# A nanobody at a helical face of a Bacillaceae minor capsid protein

A glutamate projected from a helix of the target, a minor capsid protein from Bacillaceae, and met the second complementarity-determining region (CDR2) of a nanobody. All structures and binding outcomes described here were computed, not measured.

Target sequence: MELVDKLIDTIEQRVTLNAPITSGILPKAPKAVCFRLIPSNLREAHLDDGRVYQLSFQILVKDSDQVAAMTTIENITNTLDHLTTADITLTDGQFVKCEVYTLPNFVEKTEHDEYIYTALFNAEYAKEV

Starting nanobody sequence: EVQLVESGGGLVQPGGSLTLSCAASGSTSSIQAMAWYRQAPGKKRELVAGITLGGMTPYMDSVKGRFTISRDNAKNSVYLQMNSLRAEDTAVYYCAALTLTSGGKLVYYWGQGTLVTVSS

Predicted complex (target, then binder):
Amino acid sequence: MELVDKLIDTIEQRVTLNAPITSGILPKAPKAVCFRLIPSNLREAHLDDGRVYQLSFQILVKDSDQVAAMTTIENITNTLDHLTTADITLTDGQFVKCEVYTLPNFVEKTEHDEYIYTALFNAEYAKEV
Amino acid sequence: EVQLVESGGGLVQPGGSLTLSCAASGSTSSIQAMAWYRQAPGKKRELVAGITLGGMTPYMDSVKGRFTISRDNAKNSVYLQMNSLRAEDTAVYYCAALTLTSGGKLVYYWGQGTLVTVSS
């Protein structure tokens, strides 16, 4: 999906990460950043014969360094929450915005002393029928 | 580069209180988080408390409810209020700053440490 690729590229270009972003599954490596799609909905069906779609996703950050994990998820969140129409160009449709839905929060400390933080986001894009 | 100067360590009786201070200077705009670590003799250095730009404040479990980290952005300083001190809190306390380098890496700068001794 083009929007997913563009979101990931934007994060990697603008944010200092502790690890490369993977999609879908959080790696077992001690440092990781994961982009994970979660259930999404059609946000607006009748806006001027166009449709506004919502792409919902999760970011997970894992690191044995708790301060680094927290800093990384915060920086990702700030970057995504400030995206506007000019930040992402789509070949089919128009990026509208990305907003944080759930602010960075602690998930768990693994048995290998790794700290996992997460945040949830909604990205909106418009397409004509 | 960032320089960190700690102060406020010393000898205190069990149940007492101390406030540690850390002043940052140099390239302070690069700071993403500040933290206190401690190292007791024969033990590994461990995170005591941290504070990020976004205001998240992790604490080690044994100090929750007793220690409070705070930040004064105008003075580029971080403080650790330590209450209800115990013998096991005896350690050298280090201020740390997690910074973002021009090369796009997260790098720690460390102070020289301040000794806290909790003893009757």
């Amino acid at each position: 999906m083009e929007l997913v690729d563009k979101l990931i590229d934007t994060i990697e270009q603008r944010v200092t990460l502790n690890a490369p972003i993977t999609s879908g599954i959080l790696p077992k490596a001690p440092k990781a950043v994961c982009f994970r799609l979660i259930p999404s909905n059609l946000r607006e069906a009748h806006l001027d014969d166009g449709r506004v779609y919502q792409l919902s996703f999760q970011i997970l950050v894992k690191d044995s360094d708790q301060v680094a994990a927290m800093t990384t998820i915060e920086n990702i969140t700030n970057t995504l929450d400030h995206l506007t129409t000019a930040d992402i160009t789509l070949t089919d449709g128009q990026f509208v915005k990305c907003e944080v839905y759930t602010l960075p929060n602690f998930v768990e400390k693994t048995e290998h002393d790794e700290y996992i933080y997460t945040a949830l986001f909604n990205a909106e894009y418009a397409k004509e029928v | 580069e960032v320089q960190l100067v700690e102060s406020g360590g010393g000898l205190v009786q069990p149940g007492g209180s101390l406030t540690l201070s850390c002043a940052a200077s140099g390239s302070t705009s690069s700071i993403q988080a500040m933290a206190w670590y401690r190292q007791a003799p024969g033990k590994k250095r461990e995170l005591v408390a941290g504070i990020t730009l976004g205001g998240m404040t992790p604490y080690m479990d044994s100090v929750k409810g007793r220690f409070t980290i705070s930040r004064d952005n105008a003075k580029n300083s971080v403080y650790l209020q330590m209450n209800s001190l115990r013998a096991e809190d005896t350690a050298v306390y280090y201020c740390a700053a997690l910074t973002l380098t021009s090369g796009g890496k997260l790098v720690y700068y460390w102070g020289q440490g301040t000794l806290v001794t909790v003893s009757s």

Residues were numbered sequentially along each chain, not by an antibody scheme. The glutamate, target Glu74, formed a hydrogen bond with binder Thr52 and a backbone hydrogen bond with binder Gly54. Nearby, the binder's Thr52, Met56 and Pro58 lay against target Met70. In CDR1, Gln32 rested on target Thr71 and hydrogen-bonded to Asn75. Framework Leu47 and CDR3 Leu98 covered target Val67, while Leu100 and Tyr108, also in CDR3, reached target Thr16 and Asp65, respectively.

Each variant was built from and compared with the reference, the best design up to that point, which was initially the starting nanobody.

## The Glu74 helix and its flanks

The first variant took on Thr52His and Gly54Tyr, and the predicted result was a large loss of binding. The complex could not be modelled reliably, so the new contacts were unknown. Both edits put rings where small CDR2 residues had bonded to target Glu74, and the pair may have crowded that close approach.

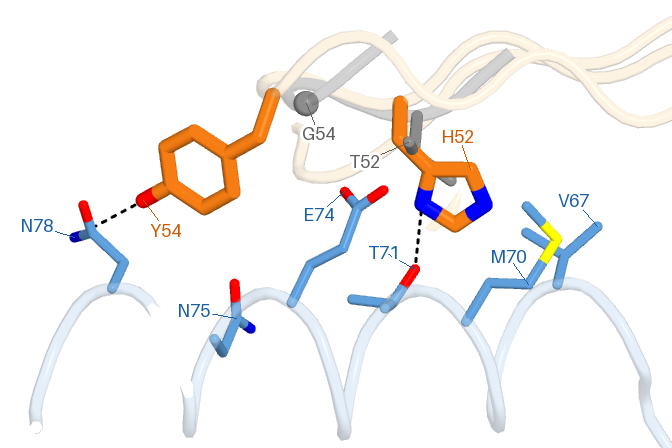
Thr52His and Gly54Tyr near target Met70, Glu74 and Asn78, with old side chains in gray, new ones in orange and target residues in blue. In every panel, a dashed line is a polar contact in that particular model; the text follows the consensus of the predictions, so the two can differ.

When the binder carried Gln32Leu and Tyr108Asp, its computed affinity fell sharply. No dependable binding arrangement emerged. Leucine could not have supplied the side-chain hydrogen bond to target Asn75, and aspartate would have brought a negative charge close to target Asp65. Either could have contributed.

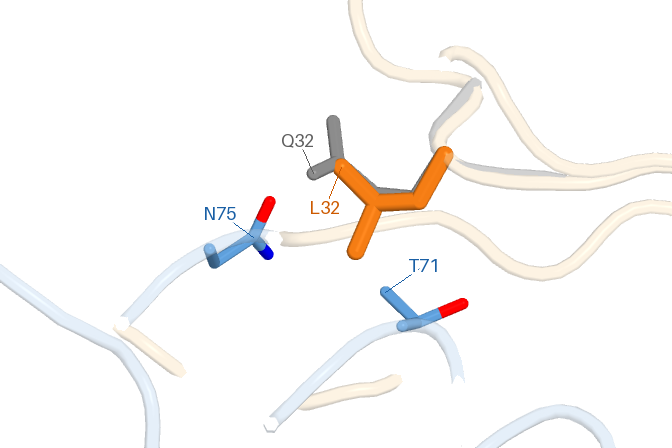
Gln32Leu beside target Thr71 and Asn75, with the variant superimposed on the earlier design's pose.

The binder was altered by Gln32Tyr and Gly104Ser, and its modelled grip was loosened. Tyr32 still lay on target Thr71 but lacked the bond to Asn75, a plausible cause of the decline. In CDR3, Ser104 only grazed target Thr16, as glycine had. Elsewhere, binder Leu106 gained contact with Thr16, while binder Thr52 left target Met70.

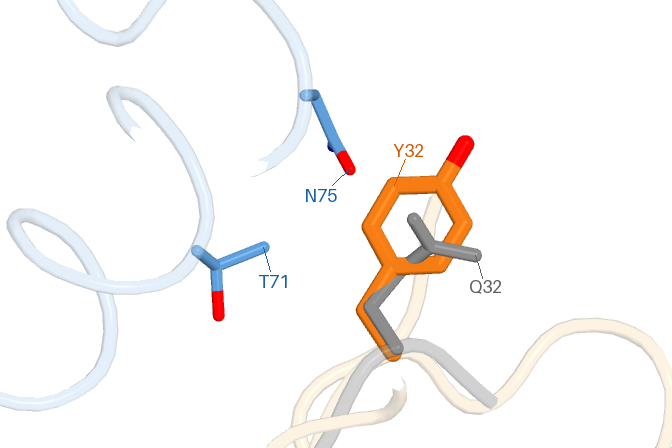
Gln32Tyr with target Thr71 and Asn75.

In the variant with Leu100His and Tyr108Lys, the predicted interaction was roughly preserved. His100 stayed against target Thr16 and added a hydrogen bond, and Lys108 replaced tyrosine's packing and hydrogen bond at target Asp65 with a salt bridge. Framework Tyr37 also bonded to Asp65, although binder Thr52 lost its packing against target Glu74. The new polar pairings were chemically compatible but brought no net gain, and the edits were not kept.

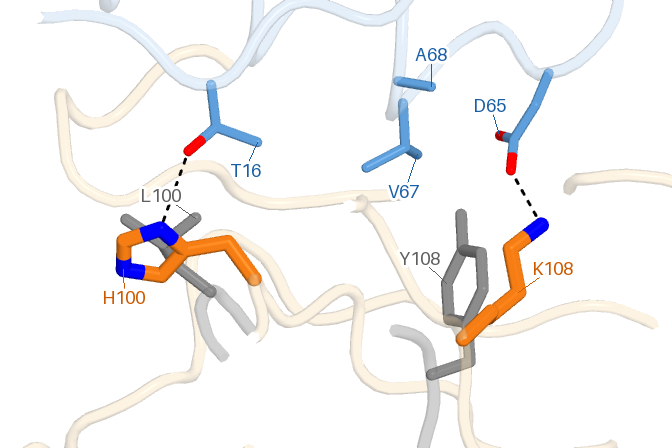
Leu100His and Tyr108Lys with target Thr16, Asp65, Val67 and Ala68.

Versus the reference, the variant with Thr52Phe and Pro58His was predicted to bind far worse. Phe52 spread across target Val67, Met70, Thr71 and Glu74 but gave up threonine's hydrogen bond to the glutamate. His58 remained on target Met70, and binder Met56 gained a backbone bond to Glu74. Broader packing may have been a poor substitute for the small hydroxyl side chain, though the histidine could also have been responsible.

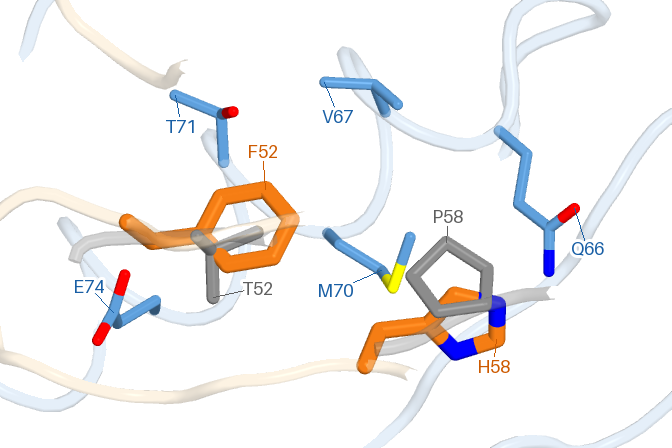
Thr52Phe and Pro58His against target Gln66, Val67, Met70, Thr71 and Glu74.

## CDR1 and the neighbouring loops

With Gln32Tyr and Gly54Ser, the expected result was a large loss of binding. The binder could not be placed with confidence, leaving the fate of its bonds to target Asn75 and Glu74 uncertain. Tyr32 had now appeared in two weaker variants, each time with another edit, so its own share was unresolved.

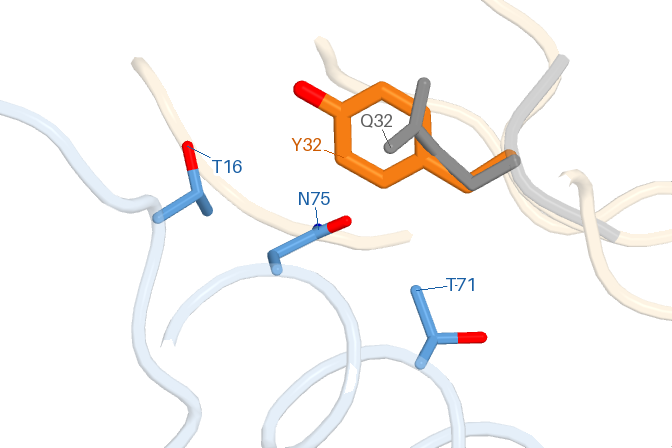
Gln32Tyr near target Thr16, Thr71 and Asn75.

When the binder carried Ala33Arg and Leu100Gly, its predicted affinity dropped steeply. Modelling gave no trustworthy complex. Ala33 in CDR1 had lightly brushed target Val67 and Thr71, where a long, charged arginine may not have fitted. Glycine also removed the side chain that had rested on target Thr16.

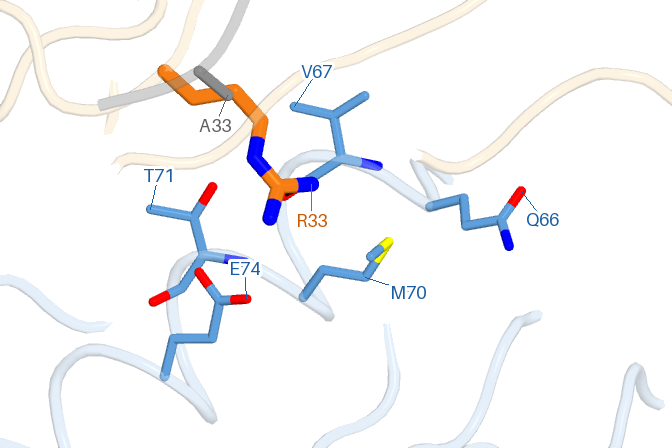
Ala33Arg facing target Val67, Met70, Thr71 and Glu74.

The edits Gly54His and Tyr108His greatly loosened the modelled grip. His54 kept the backbone bond to target Glu74 and added packing there. His108 kept a hydrogen bond to target Asp65 but no longer lay against it. The smaller ring at 108 may have covered the target less well, but these modest changes did not explain the size of the loss.

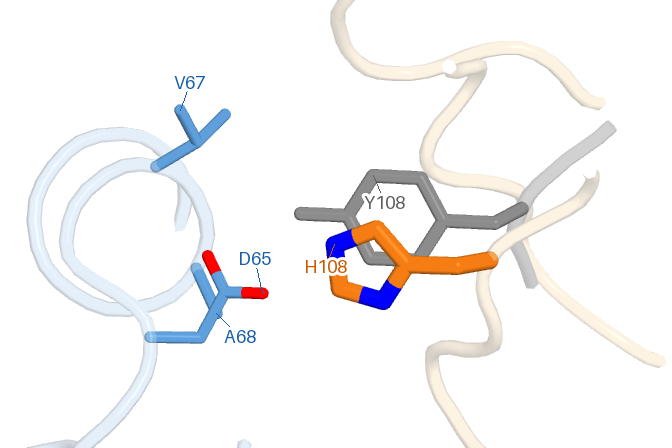
Tyr108His beside target Asp65, Val67 and Ala68.

## The CDR2 and CDR3 tips

In the variant with Thr57Val and Gly104Tyr, the computed interaction was about the same. Position 57 in CDR2 remained at the fringe of target Met70. Tyr104 made a backbone hydrogen bond with target Thr16, but its ring found no steady packing. The starting nanobody remained the reference.

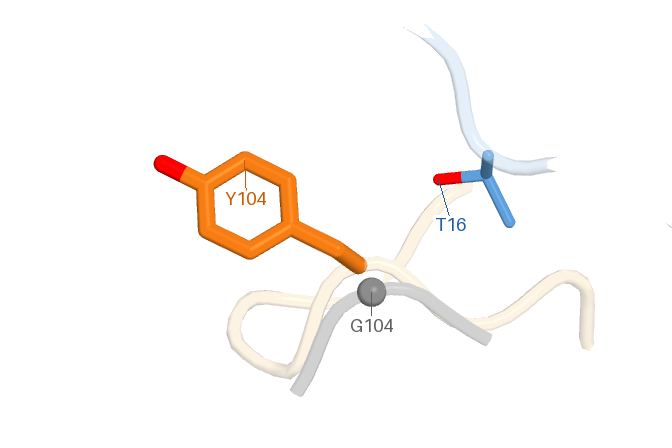
Gly104Tyr next to target Thr16.

Versus the reference, the variant with Gly54Arg and Leu106Tyr was predicted to bind better. Arg54 retained the backbone bond to target Glu74, lay along Glu74 and Asn78, and hydrogen-bonded to Asn75 and Asn78. In CDR3, Leu106 had scarcely reached target Thr72, whereas Tyr106 bonded to it and covered Ala68 and Thr71. Binder Thr52 lost its packing against Glu74. Both new side chains combined reach with a polar tip, which probably suited this largely polar stretch of helix. Their contributions could not be separated, and both were carried into the new reference.

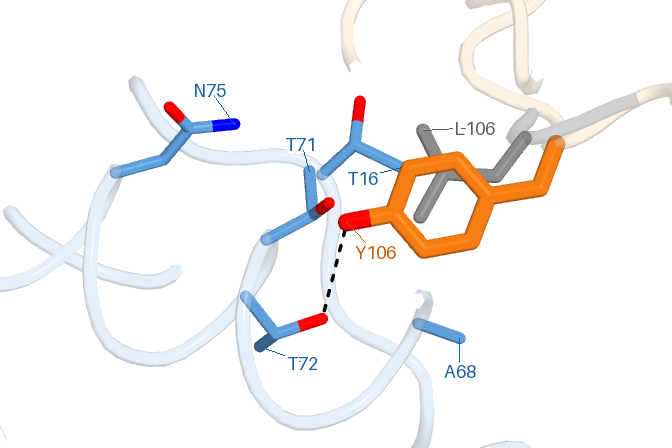
Leu106Tyr among target Ala68, Thr71, Thr72 and Asn75.

Once the binder took on Met56Leu and Gly103Lys, the predicted result was a loss of binding. In the reference, Met56 touched target Met70, Glu74, Pro104 and Tyr117, but the shorter, branched leucine fell short of Pro104 and Tyr117. Position 103 in CDR3 made no persistent contact as either residue. Lost reach was thus the likelier explanation, although an effect of the added charge was not excluded.

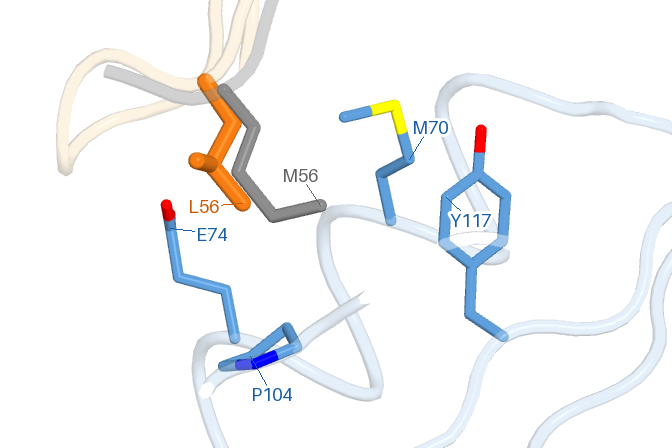
Met56Leu with target Met70, Glu74, Pro104 and Tyr117.

When the binder carried Leu53Ser and Arg54Ser, its expected affinity fell. Position 53 stayed marginal to target Glu74. Ser54 touched and hydrogen-bonded to that glutamate, but the backbone bond was gone, as were arginine's links to target Asn75 and Asn78. This was consistent with a benefit from reaching farther along the helix.

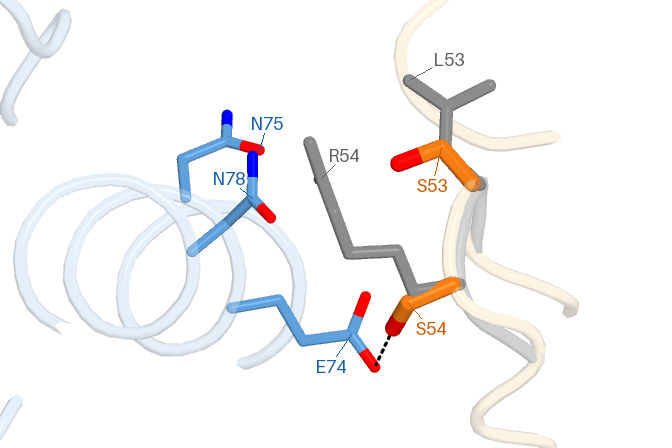
Leu53Ser and Arg54Ser near target Glu74, Asn75 and Asn78.

## The Val67 and Met70 patch

The binder was altered by Ala33Asp and Leu98Thr, and its computed grip became much looser. No reliable placement on the target was found. Leu98 had covered target Val67, Ala68 and Thr71. Making it shorter and more polar, while placing a carboxylate beside the same mostly nonpolar surface, probably spoiled the match.

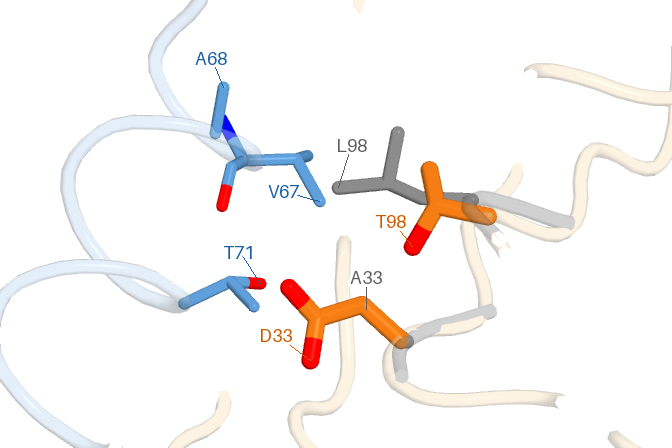
Ala33Asp and Leu98Thr with target Val67, Ala68 and Thr71, the variant overlaid on the earlier design's pose.

In the variant with Pro58Leu and Tyr108Phe, the predicted interaction was weakened. Leu58 contacted target Gln66 and Met70, as proline had. Phe108 lay against target Asp65 and Val67 but, lacking the hydroxyl, lost the hydrogen bond to Asp65. Binder Thr52 regained packing on target Glu74, while Arg54 lost its backbone bond there. The added packing apparently did not make up for the missing bonds.

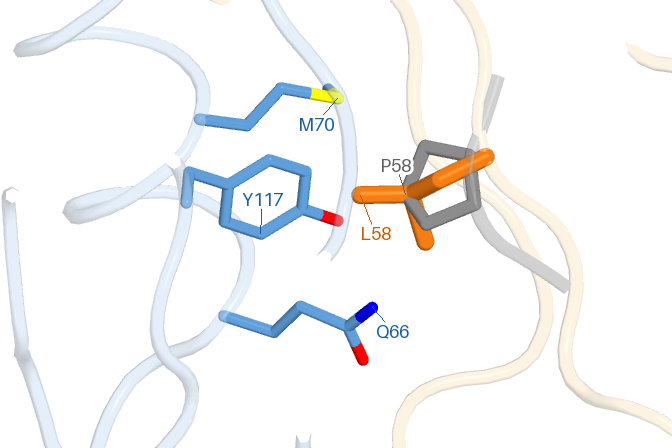
Pro58Leu beside target Gln66, Met70 and Tyr117.

Versus the reference, the variant with Arg54Leu and Leu98Met was expected to bind worse. Met98 reproduced leucine's contacts with target Val67, Ala68 and Thr71. Leu54 kept the backbone bond and the packing along target Glu74 and Asn78 but lost the hydrogen bonds to Asn75 and Asn78. This suggested that arginine's polar end mattered, though a poorer fit of methionine remained possible.

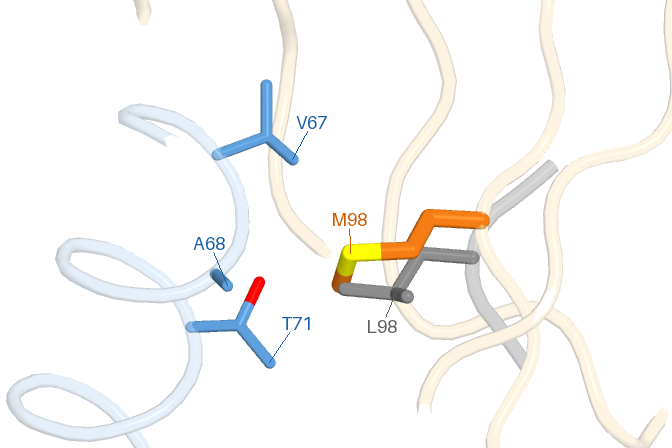
Leu98Met over target Val67, Ala68 and Thr71.

With Met56Lys and Pro58Trp, the computed result was a large loss of binding. Lys56 touched only target Glu74, without a salt bridge, and abandoned Met70, Pro104 and Tyr117. Trp58 lay on target Val67 and Met70 instead of Gln66 and Met70. Binder Thr52 lost both its Met70 contact and its bond to Glu74, and Arg54 lost its backbone bond. Charge and bulk together appeared to have unseated CDR2.

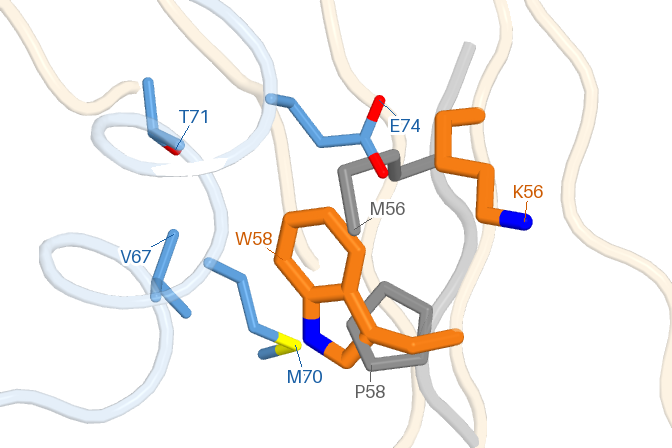
Met56Lys and Pro58Trp with target Val67, Met70, Thr71 and Glu74, the old binder overlaid on the new pose.

## CDR3 and the CDR2 flank

When the binder carried Met56Leu and Tyr106Trp, its predicted affinity fell sharply. Leu56 again missed target Tyr117, although it kept Pro104 this time. Trp106 touched only target Thr71, losing tyrosine's contact with Ala68 and its bond to Thr72, and binder Gln32 no longer rested on Thr71. The decline exceeded that of the earlier Leu56 variant, suggesting an added cost from the larger ring.

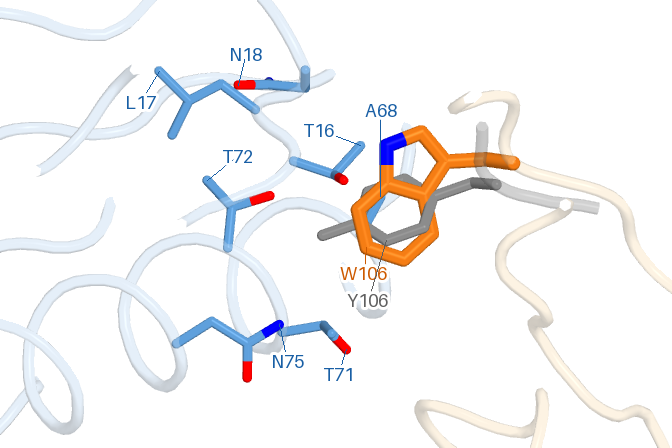
Tyr106Trp near target Thr16, Ala68, Thr71 and Thr72.

The binder was altered by Pro58Ala and Gly104Tyr, and its modelled grip was tightened. Ala58 kept proline's contacts with target Gln66 and Met70. Where glycine had only skimmed target Thr16, Tyr104 lay along the target loop of Leu17, Asn18, Ala19 and Pro20, hydrogen-bonded to Glu12 and made a backbone bond with Lys31. Binder Tyr106 left target Thr71 and Thr72 and bonded to Asp63. The binder's Met56 and Leu100 gained target Ile73 and Thr71, respectively, while Leu47 lost target Gln66.

Gly104Tyr had brought no gain when paired with Thr57Val in the starting nanobody. Its broader contacts here may therefore have depended on Ala58 or on the inherited Arg54 and Tyr106. Both new edits were kept.

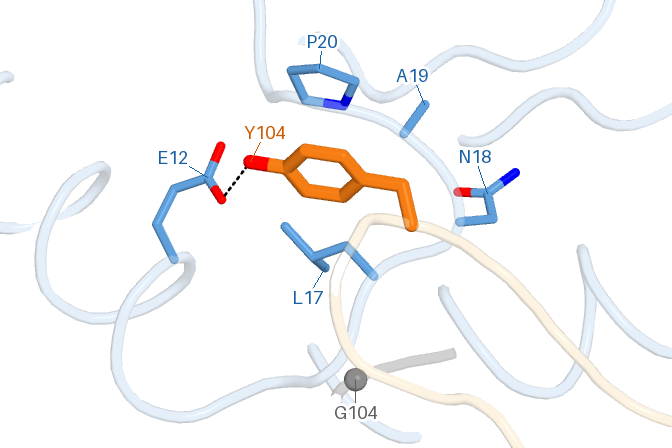
Gly104Tyr with target Glu12, Leu17, Asn18, Ala19 and Pro20, the old binder overlaid on the new pose.

## The whole interface

The best design overall carried Gly54Arg, Pro58Ala, Gly104Tyr and Leu106Tyr. It was predicted to bind far better than the starting nanobody, and its interface was modelled with confidence.

Final nanobody sequence: EVQLVESGGGLVQPGGSLTLSCAASGSTSSIQAMAWYRQAPGKKRELVAGITLRGMTAYMDSVKGRFTISRDNAKNSVYLQMNSLRAEDTAVYYCAALTLTSGYKYVYYWGQGTLVTVSS

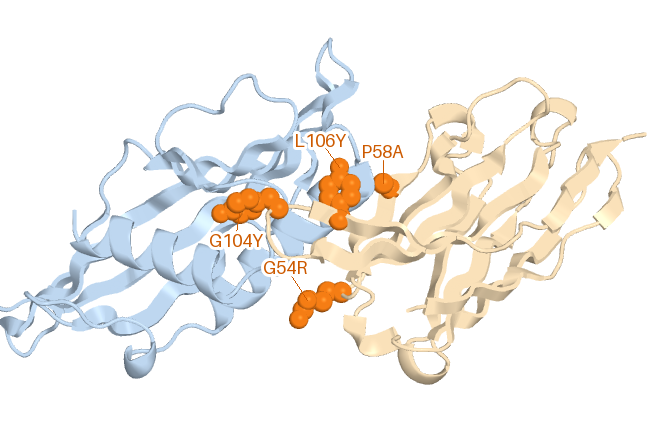
The final complex, with the target in pale blue, the binder in pale orange and side chains that differ from the start as orange spheres.

The predictions favored a binder that covered the target's Val67, Ala68 and Met70 with nonpolar side chains and offered hydrogen bonds to the polar residues around them. Because edits came in pairs, preferences at single positions remained inferences. In CDR2, the favored set was a small hydroxyl residue at 52 for target Glu74, a long hydrogen-bond donor at 54 reaching Asn78, a flexible methionine at 56 extending to target Pro104 and Tyr117, and a compact residue at 58. Binder Gln32 served target Asn75, while leucines at 47, 98 and 100 supplied packing.

In CDR3, the predictions favored tyrosines at 104, 106 and 108, whose rings and hydroxyls suited the surfaces around target Glu12, Asp63 and Asp65, although Tyr104 reached its site only in combination with the other retained edits. Lysine at 108 was tolerated alongside His100. The changes to avoid, as judged from the weaker predictions, were rings at 52, charges at 33 or 56, larger residues at 58, leucine at 56, tryptophan at 106, and edits that removed the polar link from 32 or 108 to the target.